The binder covers a surface made of loops, where the target's C-terminal tail meets two earlier stretches of its chain. The target is a putative Zn-binding protein involved in type VI secretion, from Hydromonas duriensis, and the sequence here may be one domain of it.

Target sequence: MSYPVARLGDTSDHGGKIITASPTFNVGDVPVARIGDILDCTEHGQNPIVSSLVPQSQTMGQALAHVGSKTACGATITTGCETFKIG

Starting minibinder, 92 residues: MSDREMLRRFLRYLREENPEAFRNYLRDRRRHGKEKAERAFRGMVRVRERARGASPERRFEIAREIFREGGLGPELRDLYMVLMDIFLNFLQ

Here is the predicted structure of the unmutated complex.
């Protein structure tokens, strides 16, 4: 299974947008999101992305977020880069 | 098969299956030079050989060691850690 990588500005099934991302790793000129980066959830406010199904795909020791990653408030990341998949 | 031919086949696969990852590879090659890109690719080959049968966690440790020994800075290590997963799928 492979999963589109999530990036700054991607959204969730709770709405909102990812508002922090890697300072160094970009995909399509957009910074990549990681475990620990923040979803600004419409319903629950700012909270971190907490899960990855591809823990070996990392930047600076932090796993990349992807479509399917969960956040602490229970949201699932639903958008990502379909031309850069991990897993 | 030579490393050069393997790289050529991998790049074709990468272009077809992960176009943005391929663009990141080309950007890296342009920025840091062909010789460094080839060294990083040989690092991926070594990771595959040493990490055969290893858990994902053990593979990560092996890759970190090999890329550090090869002189890849943090930015290049990030790229090649991601490309390595794609590379292993290509070999299956």
């Amino acid at each position: 299974m492979s999963y589109p990588v999530a990036r700054l500005g991607d959204t969730s099934d709770h709405g909102g947008k990812i508002i922090t991302a890697s300072p160094t790793f970009n995909v399509g000129d957009v910074p990549v999101a990681r475990i620990g980066d923040i979803l600004d959830c419409t319903e629950h406010g700012q909270n971190p992305i907490v899960s990855s199904l591809v823990p070996q795909s990392q930047t600076m020791g932090q796993a990349l977020a992807h479509v399917g990653s969960k956040t602490a408030c229970g949201a699932t990341i639903t958008t990502g880069c379909e031309t850069f998949k991990i897993g | 098969m030579s490393d050069r031919e393997m790289l050529r086949r991998f790049l074709r696969y990468l272009r077809e299956e992960n176009p943005e990852a391929f663009r990141n590879y080309l950007r890296d090659r342009r920025r840091h030079g062909k010789e460094k890109a080839e060294r990083a690719f040989r690092g991926m080959v070594r990771v595959r050989e040493r990490a055969r049968g290893a858990s994902p966690e053990r593979r990560f440790e092996i890759a970190r060691e090999i890329f550090r020994e090869g002189g890849l800075g943090p930015e290049l290590r990030d790229l090649y850690m991601v490309l390595m997963d794609i590379f292993l799928n290509f070999l299956q």

All structures and outcomes here come from a computer model of the interface, not from measurement. Each variant mutates the incumbent, the best binder so far, and is compared with it.

## Variant 1: R27H and I86E

Problem: Binder Arg27 forms a salt bridge with target Asp29, and binder Ile86 grazes target Lys85. What do R27H and I86E do together?

Solution: Predicted binding is reduced, and the model finds no reliable pose. Losing the salt bridge may contribute, but neither mutation is tested alone.

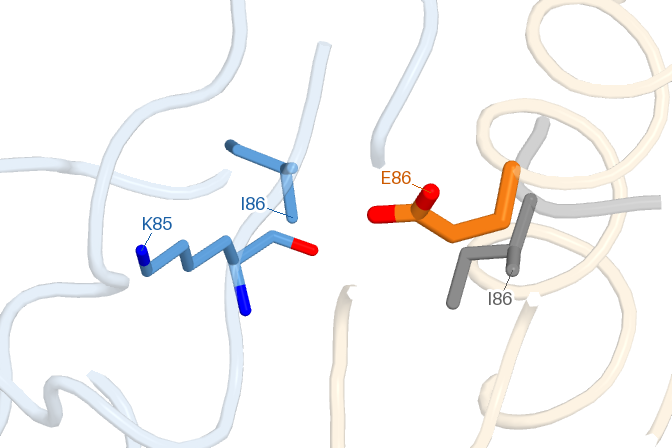
I86E near target Lys85 and Ile86, with the old side chain gray, the new one orange and target residues blue. In every panel, a dashed line is a polar contact in that particular model; the text follows the consensus of the predictions, so the two can differ.

## Variant 2: F60V

Problem: Binder Phe60, in helix 4, rests against target Gln58. How does F60V fare?

Solution: It scores far above the start and becomes the incumbent. Val60 touches target Gln56 and Gln58, and new contacts elsewhere include a hydrogen bond from binder Arg64 to Gln58. The smaller side chain probably lets the helix settle against this loop.

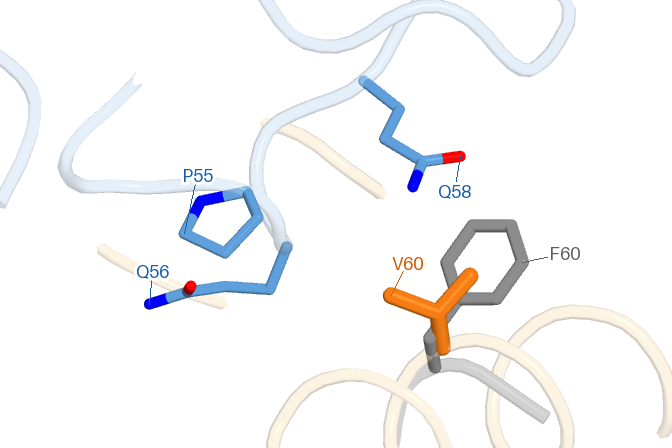
F60V with target Pro55, Gln56 and Gln58.

## Variant 3: N89H

Problem: Binder Asn89, in helix 5, hydrogen-bonds to the backbone of the target's last residue, Gly87. What follows from N89H?

Solution: The variant scores below the incumbent. His89 only brushes Gly87, suggesting that the ring fits here less well than the amide.

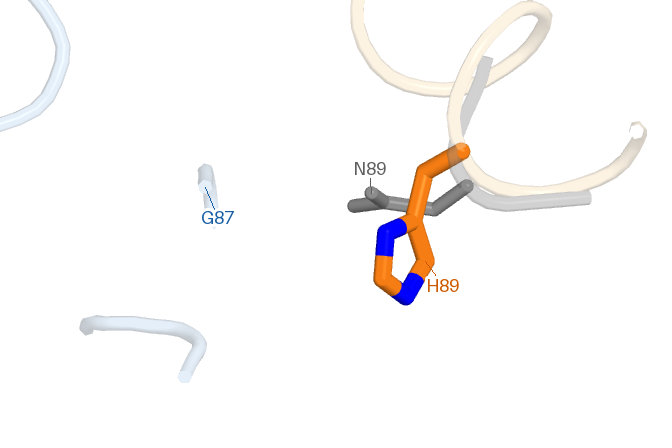
N89H beside target Gly87.

## Variant 4: A21V

Problem: Binder Ala21, in helix 2, lies against target Phe84. What is the effect of A21V?

Solution: It is predicted to be severely damaging, with no dependable pose. There is probably no room for two extra methyl groups.

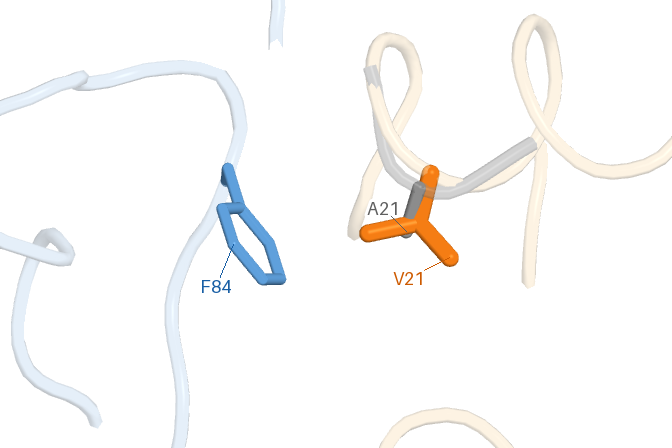
A21V beside target Phe84.

## Variant 5: F22Y and N89H

Problem: Binder Phe22 has no consistent target contact, while Asn89 bonds to target Gly87. How does F22Y with N89H compare?

Solution: The pair is less likely to bind, by the model. Tyr22 also lacks a steady partner, and His89 keeps the Gly87 bond, so these contacts do not explain the drop.

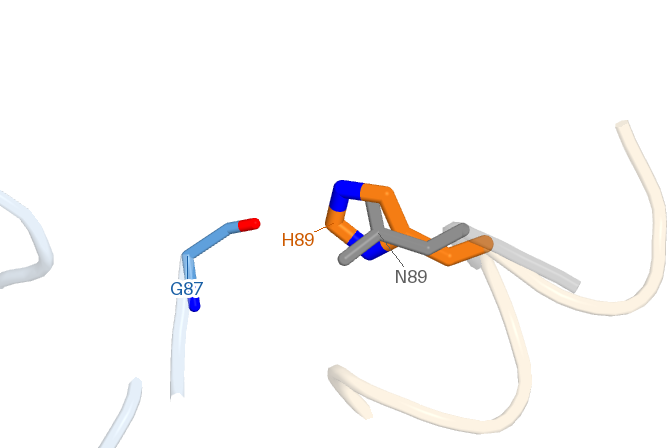
N89H, one of the two mutations, at target Gly87.

## Variant 6: N24Q and N89H

Problem: Binder Asn24 and Asn89 hydrogen-bond to the target backbone at Asn26 and Gly87, respectively. What happens with N24Q and N89H?

Solution: Predicted binding is greatly reduced, and the binder's placement becomes uncertain. The fall exceeds that of N89H alone, which suggests that the longer Gln24 adds a cost.

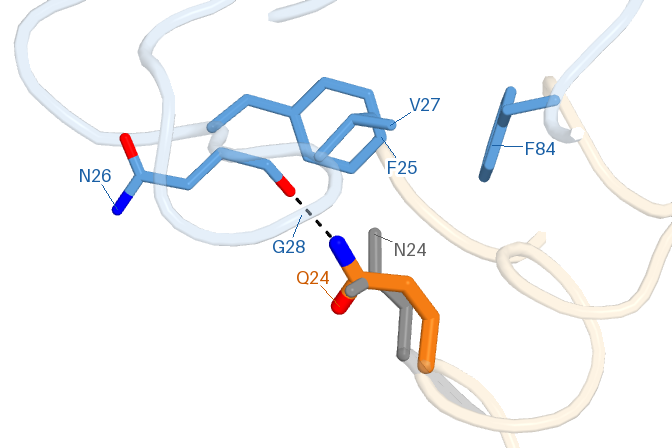
N24Q among target Phe25 to Gly28 and Phe84.

## Variant 7: E75L and N89H

Problem: Binder Glu75 has no regular target partner, and Asn89 bonds to target Gly87. Where does E75L with N89H land?

Solution: It scores below the incumbent. Leu75 reaches target Thr24 and His89 retains the bond, but binder Val82 leaves target Leu64. An added contact need not mean a better overall fit.

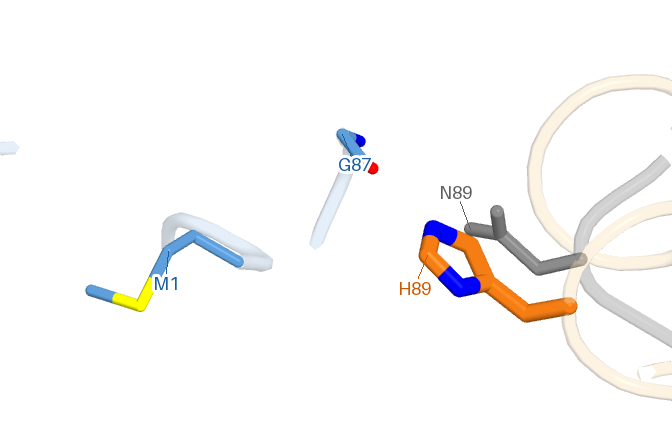
N89H with target Met1 and Gly87.

## Variant 8: D28L and D85S

Problem: Binder Asp28 makes no lasting target contact, while Asp85 hydrogen-bonds to target Gln56 and the Gly87 backbone. What do D28L and D85S bring?

Solution: Predicted binding is improved, and both mutations are carried forward. Ser85 bonds to target Ser57 and Gly87, while Leu28 finds no steady partner. A small, neutral hydroxyl may suit the target's chain end better than a carboxylate, though this variant cannot separate the two mutations.

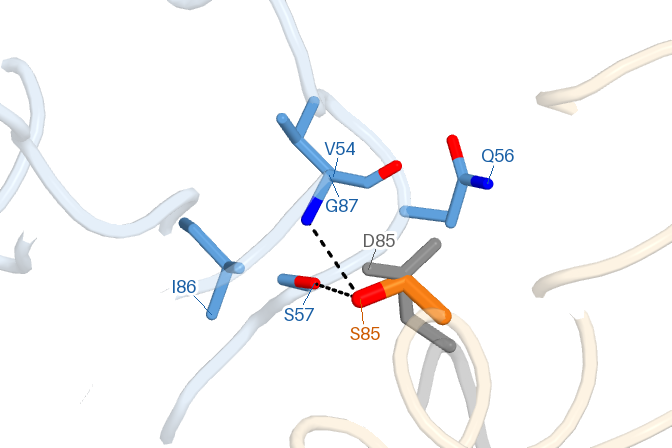
D85S with target Gln56, Ser57 and Gly87.

## Variant 9: N89H

Problem: With Ser85 now nearby in the binder, Asn89 still bonds to target Gly87. How does N89H fare in this setting?

Solution: It scores far below the incumbent. His89 loses regular contact with the target, and the salt bridge from binder Arg23 to target Asp29 disappears, hinting at a wider shift.

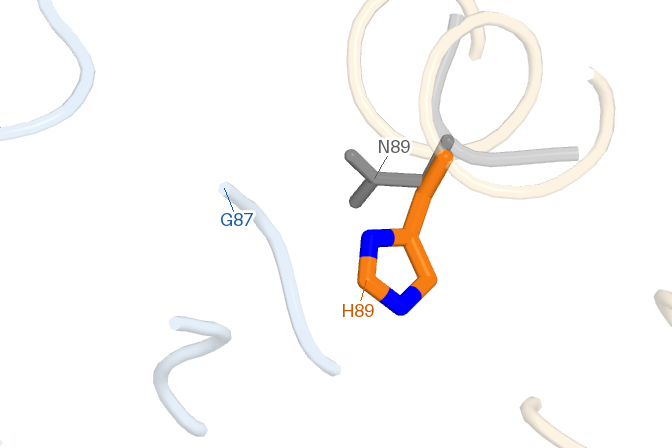
N89H near target Gly87.

## Variant 10: N24Q

Problem: Binder Asn24 bonds to the backbone of target Asn26. What does N24Q do alone?

Solution: The model makes this variant much less likely to bind. Gln24 keeps the bond, but binder Val60 and Asp78 lose contact with target Gln58 and Phe25, respectively. Accommodating the extra methylene may displace the binder.

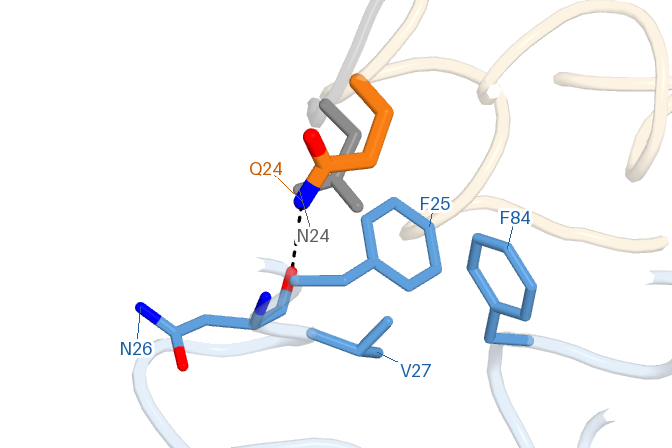
N24Q with target Phe25, Asn26, Val27 and Phe84.

## Variant 11: R59E

Problem: Binder Arg59, in helix 4, has no stable target contact. What comes of the charge reversal R59E?

Solution: It is predicted to be advantageous and joins the incumbent. Glu59 lies against target Gln56, and binder Asn18 and Val82 gain contacts, although Arg64 and Asp78 each lose a hydrogen bond. The shorter polar side chain may sit more easily beside the glutamine.

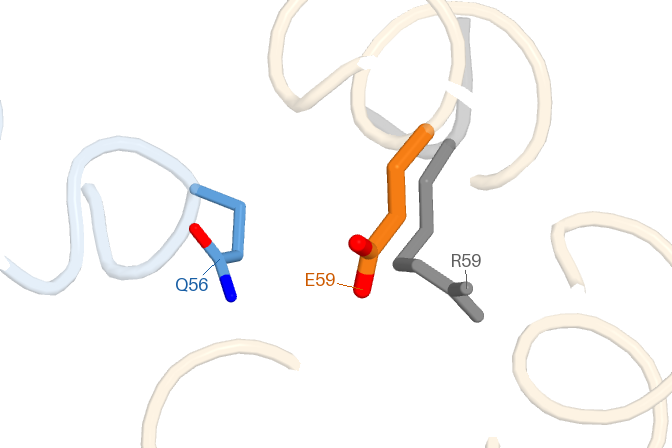
R59E beside target Gln56.

## Variant 12: S85D

Problem: Binder Ser85 touches target Gly87 and bonds to its backbone. What if S85D restores the original aspartate?

Solution: Predicted binding is sharply reduced. Asp85 bonds to target Gln56 instead of Gly87. Since binder Leu28 remains, this isolates a preference for serine, perhaps because aspartate is repelled by the terminal carboxylate of the modelled target.

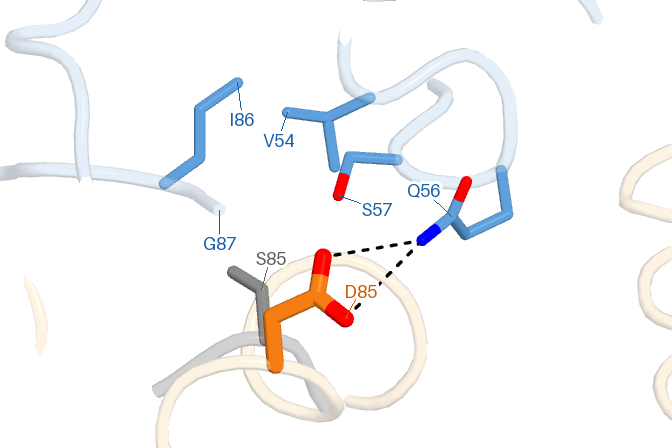
S85D with target Gln56, Ser57 and Gly87.

## Variant 13: E20K

Problem: Binder Glu20 hydrogen-bonds to the backbone of target Gly28, pairs backbone to backbone with Thr83, and touches Cys81 and Phe84. How does E20K compare?

Solution: It scores far below the incumbent and yields no trustworthy pose. Lysine's side chain cannot accept a hydrogen bond, so the link to Gly28 is probably lost.

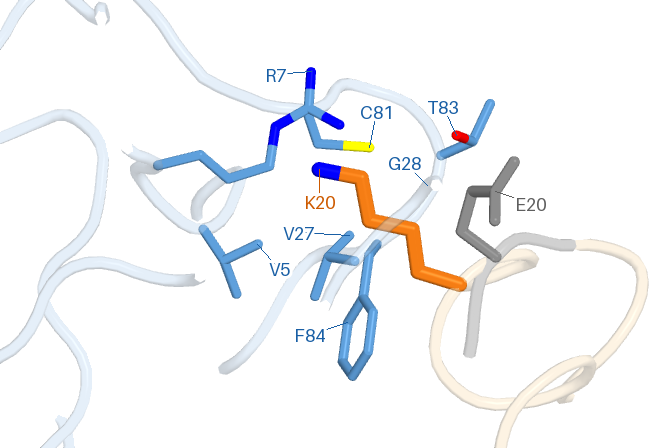
E20K laid onto the earlier design's pose, near target Arg7, Gly28, Cys81, Thr83 and Phe84.

## Variant 14: E59I

Problem: Binder Glu59 leans on target Gln56. What does E59I change?

Solution: Predicted binding is reduced. Ile59 scarcely reaches Gln56, and binder Val82 loses target Ser57, despite gains elsewhere. A branched hydrocarbon seems a poorer neighbour for this amide.

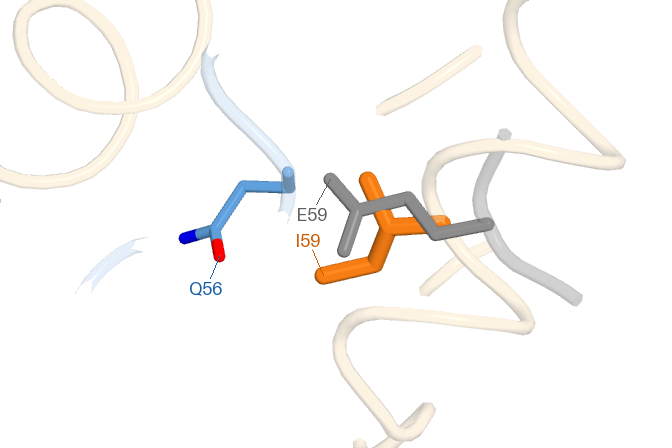
E59I beside target Gln56.

## Variant 15: A21L and R27L

Problem: Binder Ala21 sits on target Phe84, while Arg27 now only skims target Asp29. What results from A21L and R27L?

Solution: The pair is predicted to be highly damaging, and no convincing complex emerges. Crowding by Leu21 would agree with A21V, although R27L may contribute.

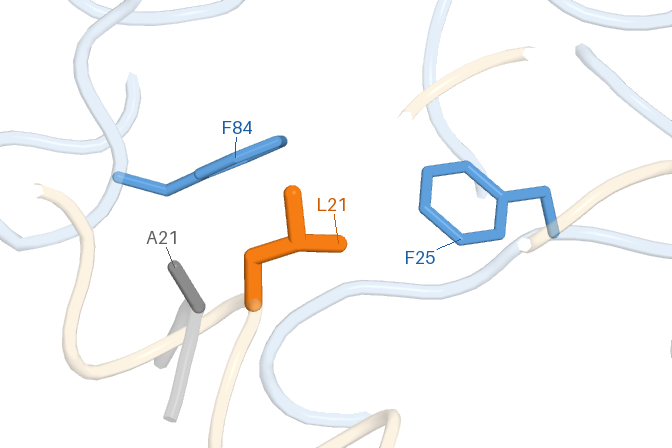
A21L with target Phe25 and Phe84.

## Variant 16: D78L

Problem: Binder Asp78 touches target Thr59 and hydrogen-bonds to the Met60 backbone. How does D78L fare?

Solution: Binding is far less likely, by the model, which cannot place the binder reliably. Leucine has a similar shape but cannot make that bond, the probable cause.

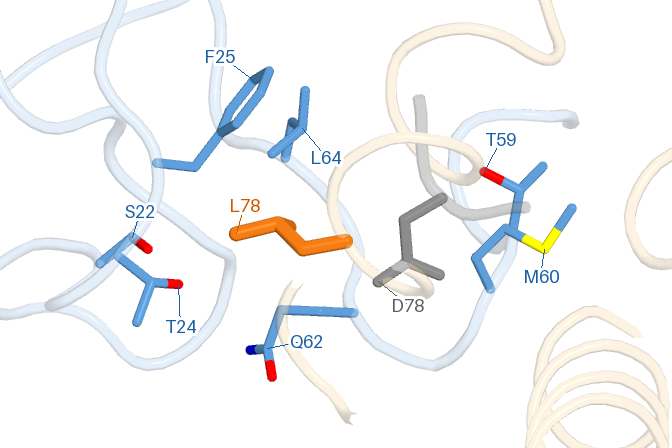
D78L with target Phe25, Thr59, Met60 and Leu64.

## Variant 17: N18W

Problem: Binder Asn18, in a loop, touches target Thr83 and Phe84 and bonds to the Lys85 backbone. What is the effect of N18W?

Solution: The variant scores far below the incumbent, with no settled pose. The bulky indole probably disrupts the bond and crowds the target's tail.

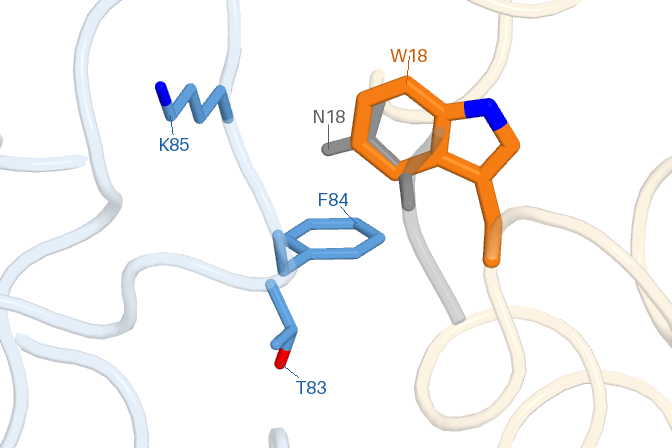
N18W with target Thr83, Phe84 and Lys85.

## What the predictions favor

The best design is variant 11, which carries D28L, R59E, F60V and D85S. It scores far above the start, with a confidently predicted interface.

Final sequence: MSDREMLRRFLRYLREENPEAFRNYLRLRRRHGKEKAERAFRGMVRVRERARGASPEREVEIAREIFREGGLGPELRDLYMVLMSIFLNFLQ

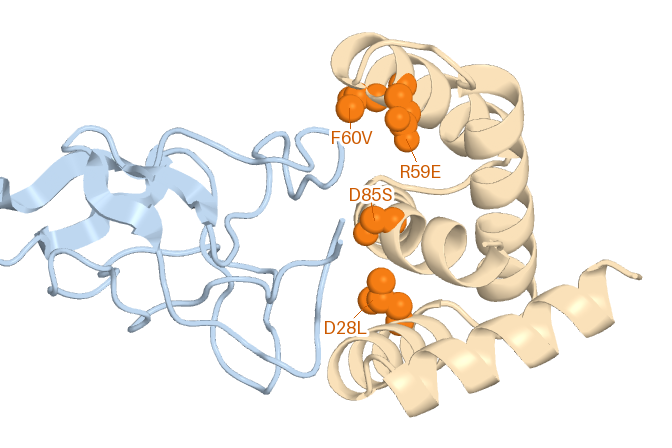
The final complex, with the target pale blue, the binder pale orange and side chains that differ from the start as orange spheres.

The predictions favor a binder whose polar side chains reach the backbone of the target's loops. Binder Asn18, Glu20, Asn24, Asp78 and Ser85 bond to target Lys85, Gly28, Asn26, Met60 and Gly87, respectively. Around target Phe84, the binder offers a small Ala21 and a hydrophobic Val82, while its Arg23 pairs with target Asp29; neither Val82 nor Arg23 is tested by mutation. Beside target Gln56, the model prefers a compact valine at binder position 60 and glutamate at 59.

The changes to avoid in the binder are added bulk at 18 or 21, lysine at 20, a longer amide at 24, leucine at 78 and aspartate at 85. Histidine at 89 is also disfavored wherever it is tried, although Asn89 is not among the final design's main contacts.